The starting design was a nanobody modelled against a TPM domain-containing protein from Alcaligenaceae. All structures here were computed, and each outcome is a predicted change in binding rather than a measurement.

Target sequence: MAGNKLINSLGITQLSGVLIKRKYFNDRAVAELESYIRESETKHKAELVVAIETLPPSGQTLSQERALEVFGRLRVWDTPLNSGVLLYINLSVRTIEIIADRGIEVSNASWQSVCSGISTHFAQKQYMIGLKKGIEEITELLAENHMEDIENPEENRLSNKPHFL

Starting nanobody: QVQLVESGGGLVQAGGSLRLSCAASGFDFSLSILGWYRQAPGKEREFVAAIIWSSGSTYYADSVKGRFTISRDNAKNTVYLQMNSLKPEDTAVYYCAVKERPPGGPSTLYDYWGQGTQVTVSS

Modelled complex:
């Protein structure tokens, strides 16, 4: 039963992301993620956006280009202090990206460490554990940048809900 | 050196049109978001429109959607803002800006800003 290798790979990849979402990201899990994002924003002045995509990027779009597209689409750049941070995850191709706006003074090496930690958990199918720890690590990094003045969270410009694309 | 040079501003009557240009150089366009922002006297700078250079995807503030169009010319490294059906509340200094993602994985973006061009819409 040999099928076209490319077609089978794309089909399996699409199903994999959808199945992972259904199995590991039910309504309760999504509510927990939203709570982690909301709690994170009480500890710093940044605006954290979490985007989770279940389908592979269209065409031959590179993961880096797709993450920047999502950054634009979700208006992560649209903050008065240039303080938006995107955590982008594609479940089907298992990519993890962080893009922070200019107002965020965190090193690229620190972002890479967060992404590696999430990836390690994802390799063990620990999706929610990896995401929660990733959000906690991002929160610690953002709090260390002397963003100590906690603004009223209800005045955030960006959604506290994870975005499923 | 990064350079963003705006042009095309001026005085126009309400209902009229203007086309702004931003000639850009000195950064990696392939991982960049270029955009237009504006600042009216006494107000905070606000987003107007953005374009993802690599894909050409565009995004607009609600206040300008349907009236303004952002576009790019890859050969000239230039971004445009076509402004139609102008209103007095569109009066502002318009800034071209770029957010550049450095290569090599997760990163913080670099911002670069032009000096701005004045748009005045008379009633």
């Amino acid at each position: 039963m040999a099928g076209n290798k490319l077609i089978n790979s794309l089909g399996i990849t699409q199903l994999s992301g959808v199945l992972i979402k259904r199995k590991y990201f039910n309504d309760r899990a999504v509510a927990e993620l939203e709570s982690y994002i909301r709690e994170s924003e009480t500890k710093h002045k940044a605006e954290l956006v979490v985007a989770i995509e279940t389908l592979p990027p269209s065409g031959q779009t590179l993961s880096q280009e797709r993450a920047l597209e999502v950054f634009g689409r979700l208006r992560v750049w649209d903050t008065p202090l240039n303080s938006g941070v995107l955590l982008y995850i594609n479940l089907s191709v298992r990519t993890i990206e962080i893009i922070a706006d200019r107002g965020i003074e965190v090193s690229n090496a620190s972002w890479q460490s967060v992404c590696s930690g999430i990836s390690t958990h994802f390799a063990q199918k620990q999706y929610m554990i990896g995401l929660k720890k990733g959000i906690e690590e991002i929160t610690e990094l953002l709090a260390e940048n002397h963003m100590e003045d906690i603004e009223n969270p209800e005045e955030n410009r960006l959604s506290n809900k994870p975005h499923f694309l | 050196q990064v350079q963003l040079v705006e042009s095309g501003g001026g005085l126009v009557q309400a209902g009229g049109s203007l086309r702004l240009s931003c000639a850009a150089s000195g950064f990696d366009f392939s991982l960049s978001i270029l955009g237009w922002y504006r600042q009216a006297p006494g107000k905070e700078r606000e987003f107007v429109a953005a374009i993802i250079w690599s894909s050409g995807s565009t995004y607009y503030a609600d206040s300008v959607k349907g009236r303004f169009t952002i576009s790019r010319d890859n050969a000239k490294n230039t971004v445009y803002l076509q402004m139609n059906s102008l209103k007095p509340e569109d009066t502002a200094v318009y800034y071209c800006a770029v957010k550049e993602r450095p290569p090599g994985g997760p990163s913080t973006l670099y911002d670069y800003w032009g000096q701005g061009t004045q748009v005045t819409v008379s009633s």

Residues are numbered sequentially along each chain, not by an antibody scheme. The binder's CDR1 and CDR2 lay along the target helix bearing Leu68, Glu69 and Phe71. Its CDR3 ran beside the target strand from Ile98 to Ala100, pairing backbone to backbone, and reached a second helix at Trp111. Each mutant of the binder was compared with the reference, the best design up to that point.

## Position 33

Mutating isoleucine 33 to valine lowered predicted affinity. The isoleucine had rested against the target's Leu68 and Phe71, and the mutant could not be placed reliably. Valine is one carbon shorter and may have left this hydrophobic patch underfilled.

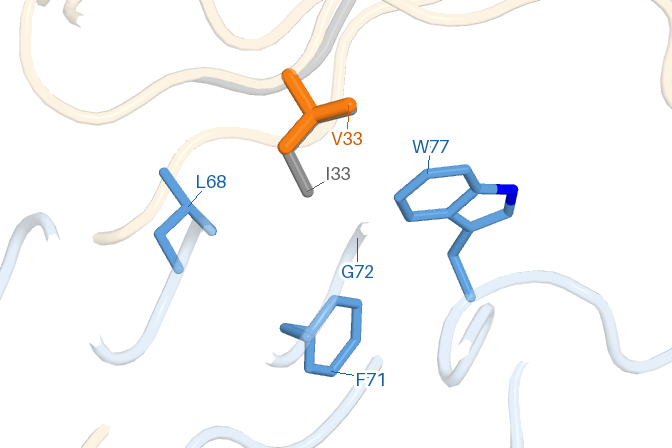
Isoleucine 33 to valine near the target's Leu68 and Phe71, with the old side chain gray, the new one orange and target residues blue. Only one of the repeated predictions is pictured each time, with dashes for its possible hydrogen bonds; the text follows the consensus of the predictions, so the two can differ.

## Position 111

Changing aspartate 111 to asparagine left the ranking about the same. The aspartate had sat near a like charge, the target's Asp101, whereas the neutral amide hydrogen-bonded to it and still touched the target's Arg102. This apparent chemical improvement brought no clear gain, and the starting design remained the reference.

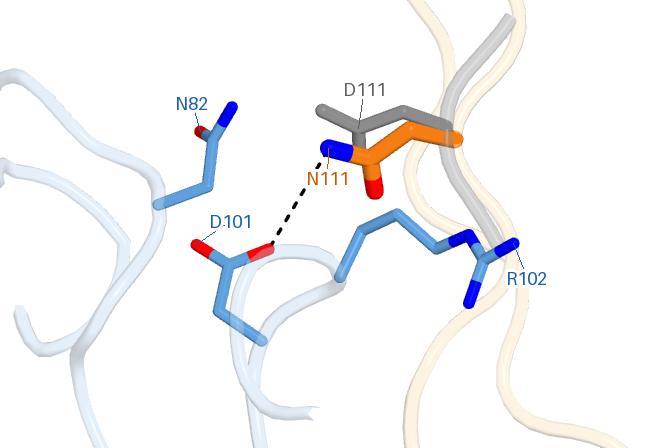
Aspartate 111 to asparagine beside the target's Asp101 and Arg102.

## Position 106

With proline 106 changed to tyrosine, the design was predicted to bind worse. The proline had nestled among the target's Ile98, Trp111, Gln112 and Cys115. No dependable binding mode emerged for the mutant, perhaps because the larger ring did not fit or the loop needed proline's rigidity.

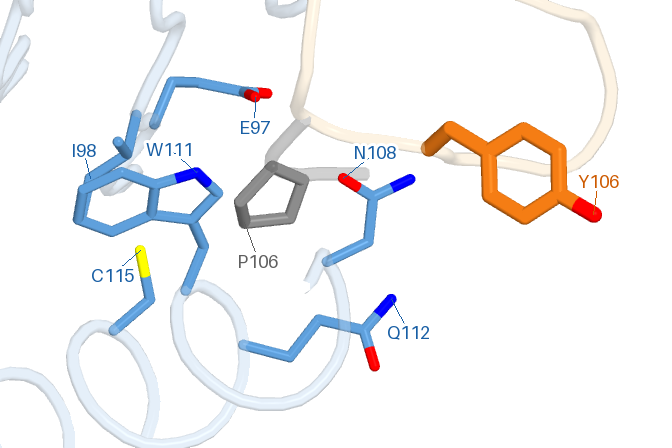
Proline 106 to tyrosine, laid onto the earlier pose, near the target's Ile98, Trp111, Gln112 and Cys115.

## Positions 33, 101 and 107

Isoleucine 33 to valine, arginine 101 to lysine and serine 107 to threonine together ranked far lower, and the mutant's placement was uncertain. The arginine had formed a salt bridge with the target's Glu97, and the serine's backbone had paired with the target strand. Valine had been unfavorable alone, but the further loss could not be divided between the other mutations.

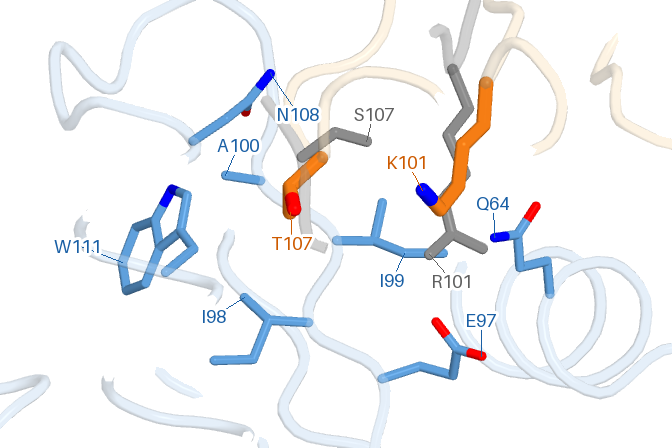
Serine 107 to threonine and arginine 101 to lysine, with the target's Gln64, Glu97, Ile98 and Ala100.

## Positions 99 and 111

The modelled interaction became much weaker with lysine 99 to glutamate and aspartate 111 to arginine. The lysine had lain against the target's Trp77, hydrogen-bonded to its Asn82 and formed a salt bridge with its Asp101. Arginine might have complemented that aspartate, while glutamate would be expected to repel it, but no credible complex was obtained to show either effect.

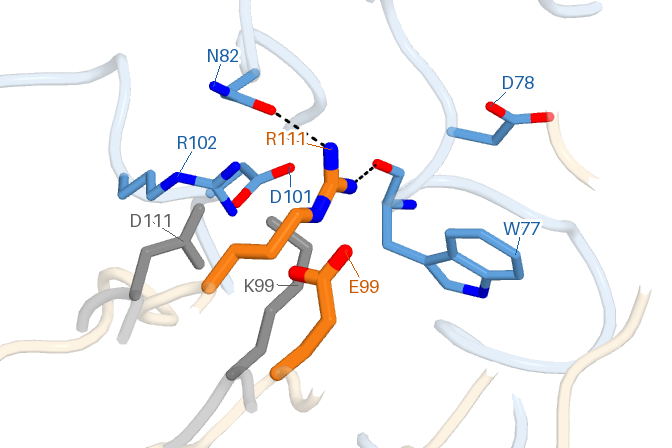
Aspartate 111 to arginine and lysine 99 to glutamate, near the target's Trp77, Asn82 and Asp101.

## Positions 105 and 108

Glycine 105 to asparagine with threonine 108 to lysine raised predicted affinity, and this mutant became the reference. The asparagine leaned on the target's Gln64, which glycine had only grazed. The lysine gave up threonine's hydrogen bonds to the target's Asn108 and Trp111 for one to the backbone of its Arg102, plausibly through the amine on its longer chain. The binder's Leu109 also gained contact with the target's Leu68. Neither mutation could be credited alone.

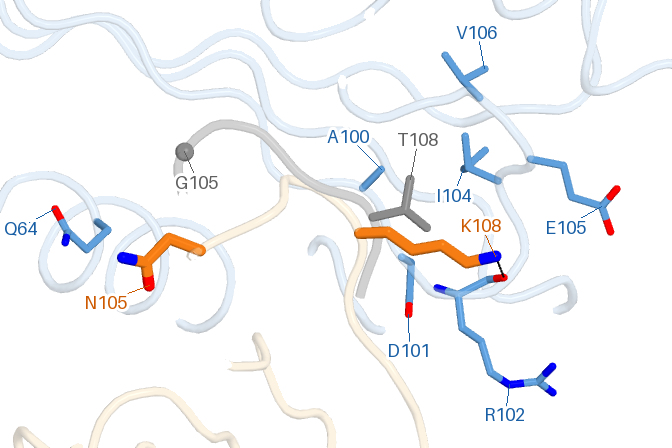
Threonine 108 to lysine and glycine 105 to asparagine, with the target's Gln64 and Arg102.

## Position 99

On its own, lysine 99 to glutamate was predicted to bind far worse, again without a trustworthy pose. The likely cause was the replacement of a salt bridge to the target's Asp101 with repulsion. This charge reversal could account for the earlier double mutant's loss, leaving the effect of arginine at binder position 111 unknown.

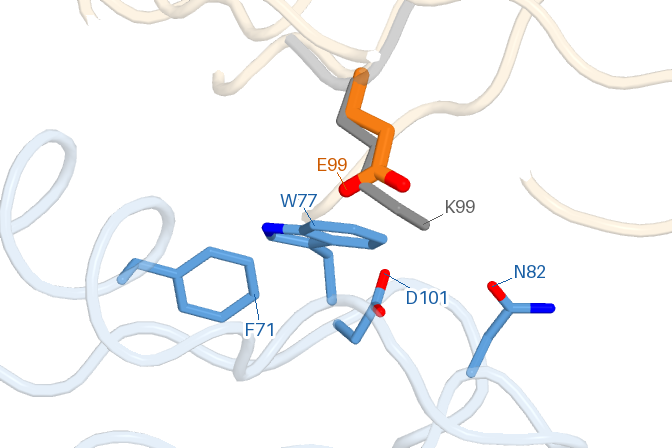
Lysine 99 to glutamate, laid onto the earlier pose, near the target's Trp77, Asn82 and Asp101.

## Positions 57 and 109

The mutant combining serine 57 to tyrosine and leucine 109 to valine ranked higher and was carried forward. Tyrosine traded a hydrogen bond to the target's Glu69 for contact with its Arg73, a side chain that aromatic rings often lie against. Valine kept the backbone pairing with the target's Ala100 and the contact with Phe71, but touched Asp101 in place of Leu68 and Ile99. Its preference for strand conformations may have helped, although the two mutations were not separated.

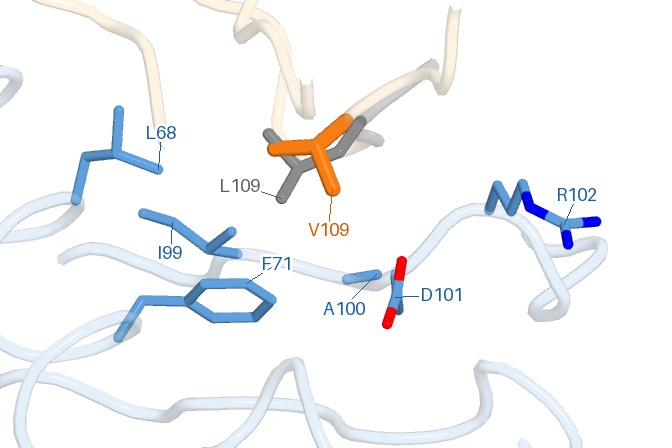
Leucine 109 to valine among the target's Leu68, Phe71, Ile99, Ala100 and Asp101.

## Position 54

Serine 54 to arginine strengthened the modelled interaction and gave a new reference. The serine had scarcely reached the target's Glu69, whereas the arginine lay along the target's Glu65 and formed a salt bridge with it. A long, positive side chain appeared to suit this acidic face of the helix.

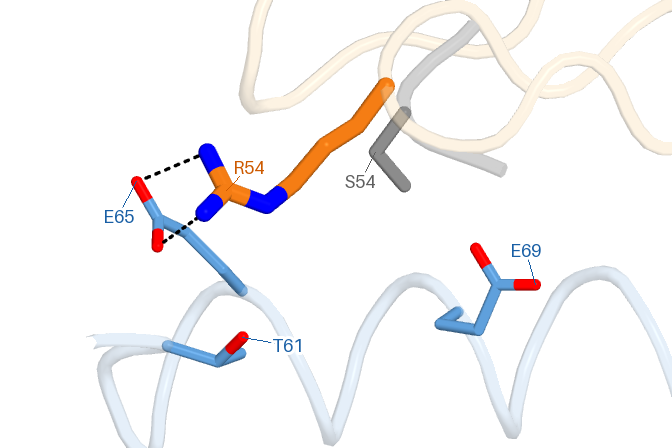
Serine 54 to arginine near the target's Thr61, Glu65 and Glu69.

## Positions 52 and 101

Predicted affinity fell sharply with isoleucine 52 to asparagine and arginine 101 to histidine, and no convincing pose was found. The isoleucine had covered the target's Glu69 and Gly72, while the arginine had engaged its Gln64, Glu97 and Ile99. Either shorter, polar replacement may have packed poorly.

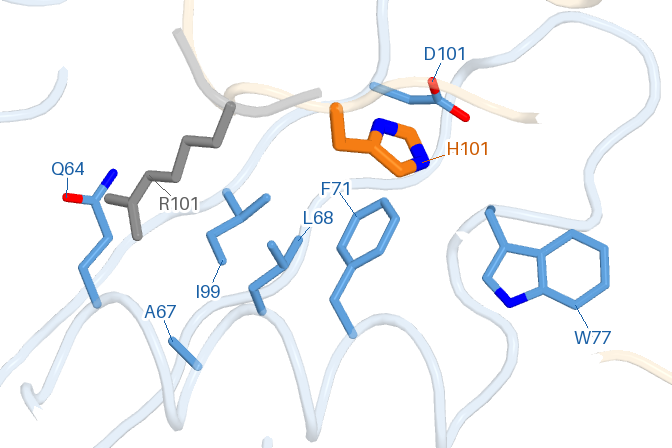
Arginine 101 to histidine near the target's Gln64, Leu68 and Ile99.

## Positions 32, 101 and 107

Serine 32 to alanine, arginine 101 to leucine and serine 107 to tyrosine together were predicted to bind better, and became part of the reference. The alanine, like the serine, only brushed the target's Leu68. Leucine gave up the salt bridge to the target's Glu97 but settled against its Gln64, Leu68 and Ile99, a largely nonpolar site. Tyrosine retained the backbone bond to the target's Ala100 and spread over its Ile98, Asn108, Trp111 and Gln112.

The binder also shifted, bringing its framework Tyr37 onto the target's Gly72 and Trp77, while its Phe47 left that tryptophan. Broader hydrophobic packing may explain the gain, though no single mutation was isolated.

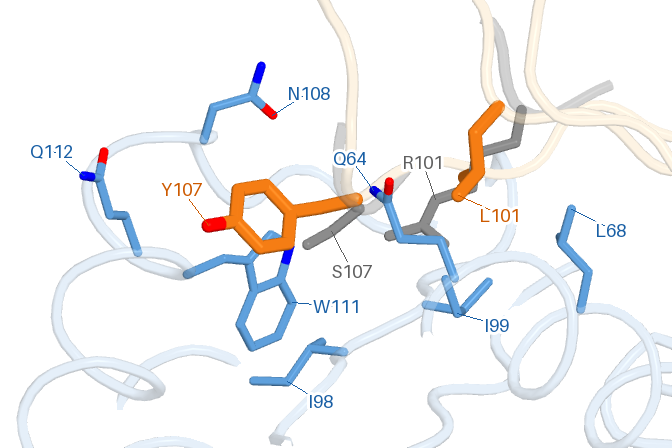
Serine 107 to tyrosine and arginine 101 to leucine, with the target's Leu68, Ile98, Ile99 and Trp111.

## Positions 30 and 109

Serine 30 to histidine with valine 109 to leucine ranked lower. Histidine added only a glancing contact with the target's Glu65. Leucine kept the strand pairing but lost the target's Leu68, and the binder moved, withdrawing its Tyr37 from the target's Gly72 and Trp77. The longer side chain may have favored a different seating.

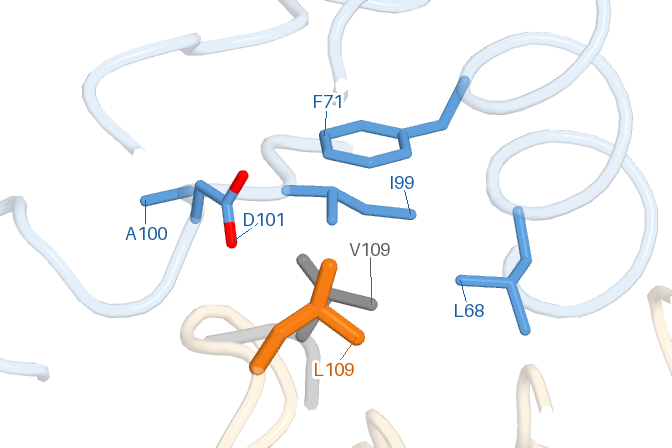
Valine 109 to leucine among the target's Leu68, Phe71, Ile99 and Asp101.

## Positions 52, 54 and 109

Predicted affinity was essentially unchanged by isoleucine 52 to valine, arginine 54 to serine and valine 109 to leucine. The salt bridge to the target's Glu65 disappeared, and leucine again missed its Leu68. In a shifted pose, however, the binder's Val52 met the target's Leu68 and Glu69, and its Phe47 regained the target's Trp77. Such contacts may have compensated, so the effects at binder positions 54 and 109 seemed to depend on context. The reference was kept.

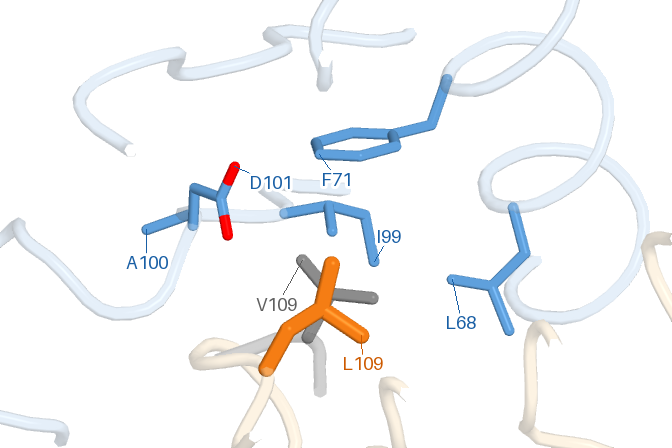
Valine 109 to leucine with the target's Leu68, Phe71, Ile99 and Ala100.

## Positions 52 and 111

Isoleucine 52 to valine with aspartate 111 to glutamate ranked about level with the reference and was not adopted. Valine still touched the target's Glu65 but no longer its Thr61. Glutamate formed a salt bridge with the target's Arg102, yet stayed close to its Asp101, so attraction and repulsion may have offset each other.

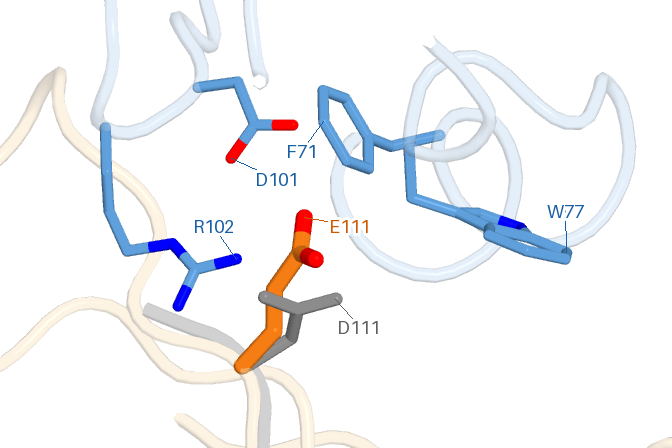
Aspartate 111 to glutamate near the target's Asp101 and Arg102.

## Positions 57 and 109

The modelled interaction weakened with tyrosine 57 to phenylalanine and valine 109 to isoleucine. The tyrosine had by then moved onto the target's Ser58 and Gly59, whereas phenylalanine lay against its Arg73. Isoleucine, like leucine, lost the target's Leu68. Either the missing hydroxyl or the added bulk could have been responsible.

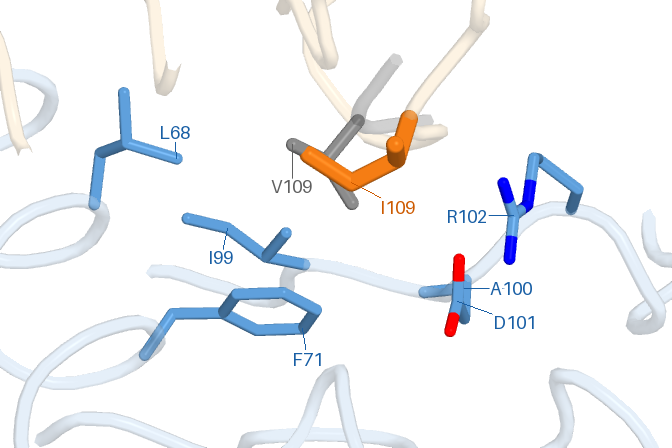
Valine 109 to isoleucine among the target's Leu68, Phe71, Ile99 and Asp101.

## Positions 32, 59 and 109

Alanine 32 to serine, tyrosine 59 to arginine and valine 109 to proline produced a large fall in predicted affinity. The serine made no lasting contact. In a displaced pose, arginine abandoned the tyrosine's contacts with the target's Thr61, Arg66 and Glu69 and approached the like-charged Arg75. Proline, which has no backbone NH to donate, lost both the pairing with the target's Ala100 and valine's hydrophobic contacts. The repulsion and the broken pairing were both plausible causes.

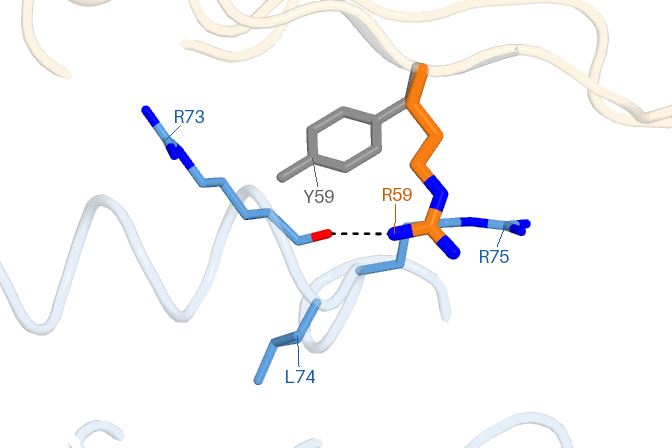
Tyrosine 59 to arginine near the target's Arg73 and Arg75, with the old binder laid onto the new pose.

## Positions 30 and 52

Serine 30 to histidine with isoleucine 52 to valine made no appreciable difference to the ranking, so the reference stood. Neither serine nor histidine engaged the target steadily, and valine kept contact with its Glu65. Histidine being tolerated here pointed tentatively to the binder's Leu109 as the cause of the loss when those two were combined.

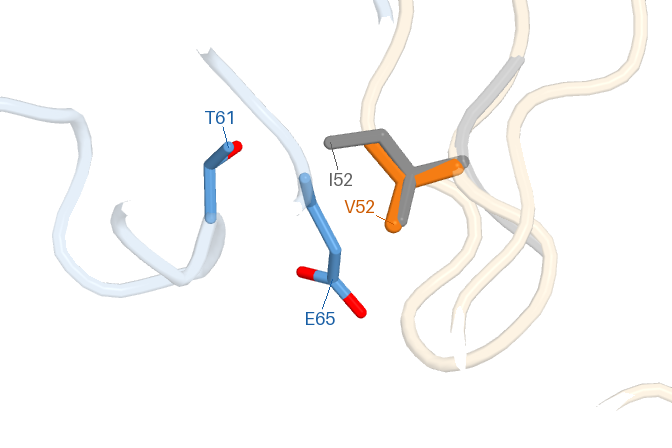
Isoleucine 52 to valine beside the target's Thr61 and Glu65.

## Position 54

Arginine 54 to glycine was predicted to bind worse. The arginine had bonded to the backbone of the target's Gln60, touched its Leu62 and formed a salt bridge with its Glu65. Glycine kept none of these contacts, and the pose shifted. Serine had at least touched that glutamate in the triple mutant, so removing the side chain may have left too little to hold the loop.

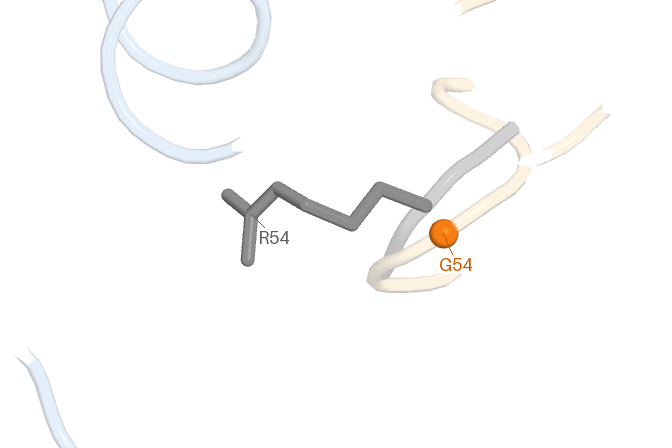
Arginine 54 to glycine, with the old binder laid onto the new pose and no target residue close enough to be drawn.

## The resulting design

The best design carried Ala32, Arg54, Tyr57, Leu101, Asn105, Tyr107, Lys108 and Val109. It ranked far higher than the start, and its interface was predicted with confidence.

Final nanobody: QVQLVESGGGLVQAGGSLRLSCAASGFDFSLAILGWYRQAPGKEREFVAAIIWRSGYTYYADSVKGRFTISRDNAKNTVYLQMNSLKPEDTAVYYCAVKELPPGNPYKVYDYWGQGTQVTVSS

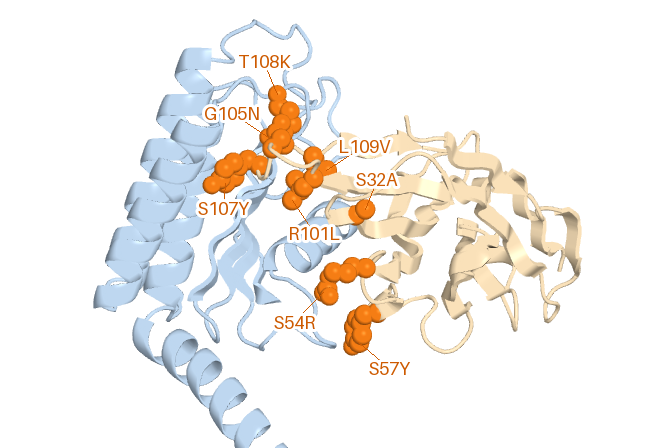
The final complex, with the target pale blue, the binder pale orange and side chains that differ from the start as orange spheres.

The predictions favored a CDR3 that paired with the target's Ala100 through the backbones of binder residues 107 and 109, flanked by hydrophobic packing. The binder's Ile33, Leu101 and compact Val109 gathered around the target's Leu68, and its aromatic Tyr107 covered the target's Ile98 and Trp111. Several of these choices were supported only in combination.

The clearest single-mutation evidence favored a positive Arg54 on the binder facing the target's Glu65, and keeping the binder's Ile33, Pro106 and Lys99, the last finishing beside framework Tyr37 against the target's Trp77. Binder tyrosines 57 and 59 and Lys108 added contacts around this core, while positions 30 and 111 and valine at 52 offered little gain.

The binder changes to avoid, by these predictions, were glutamate at 99, valine at 33, tyrosine at 106 and glycine at 54. Proline at 109, arginine at 59, asparagine at 52 and lysine or histidine at 101 were also suspect, having appeared only in combinations that ranked far lower.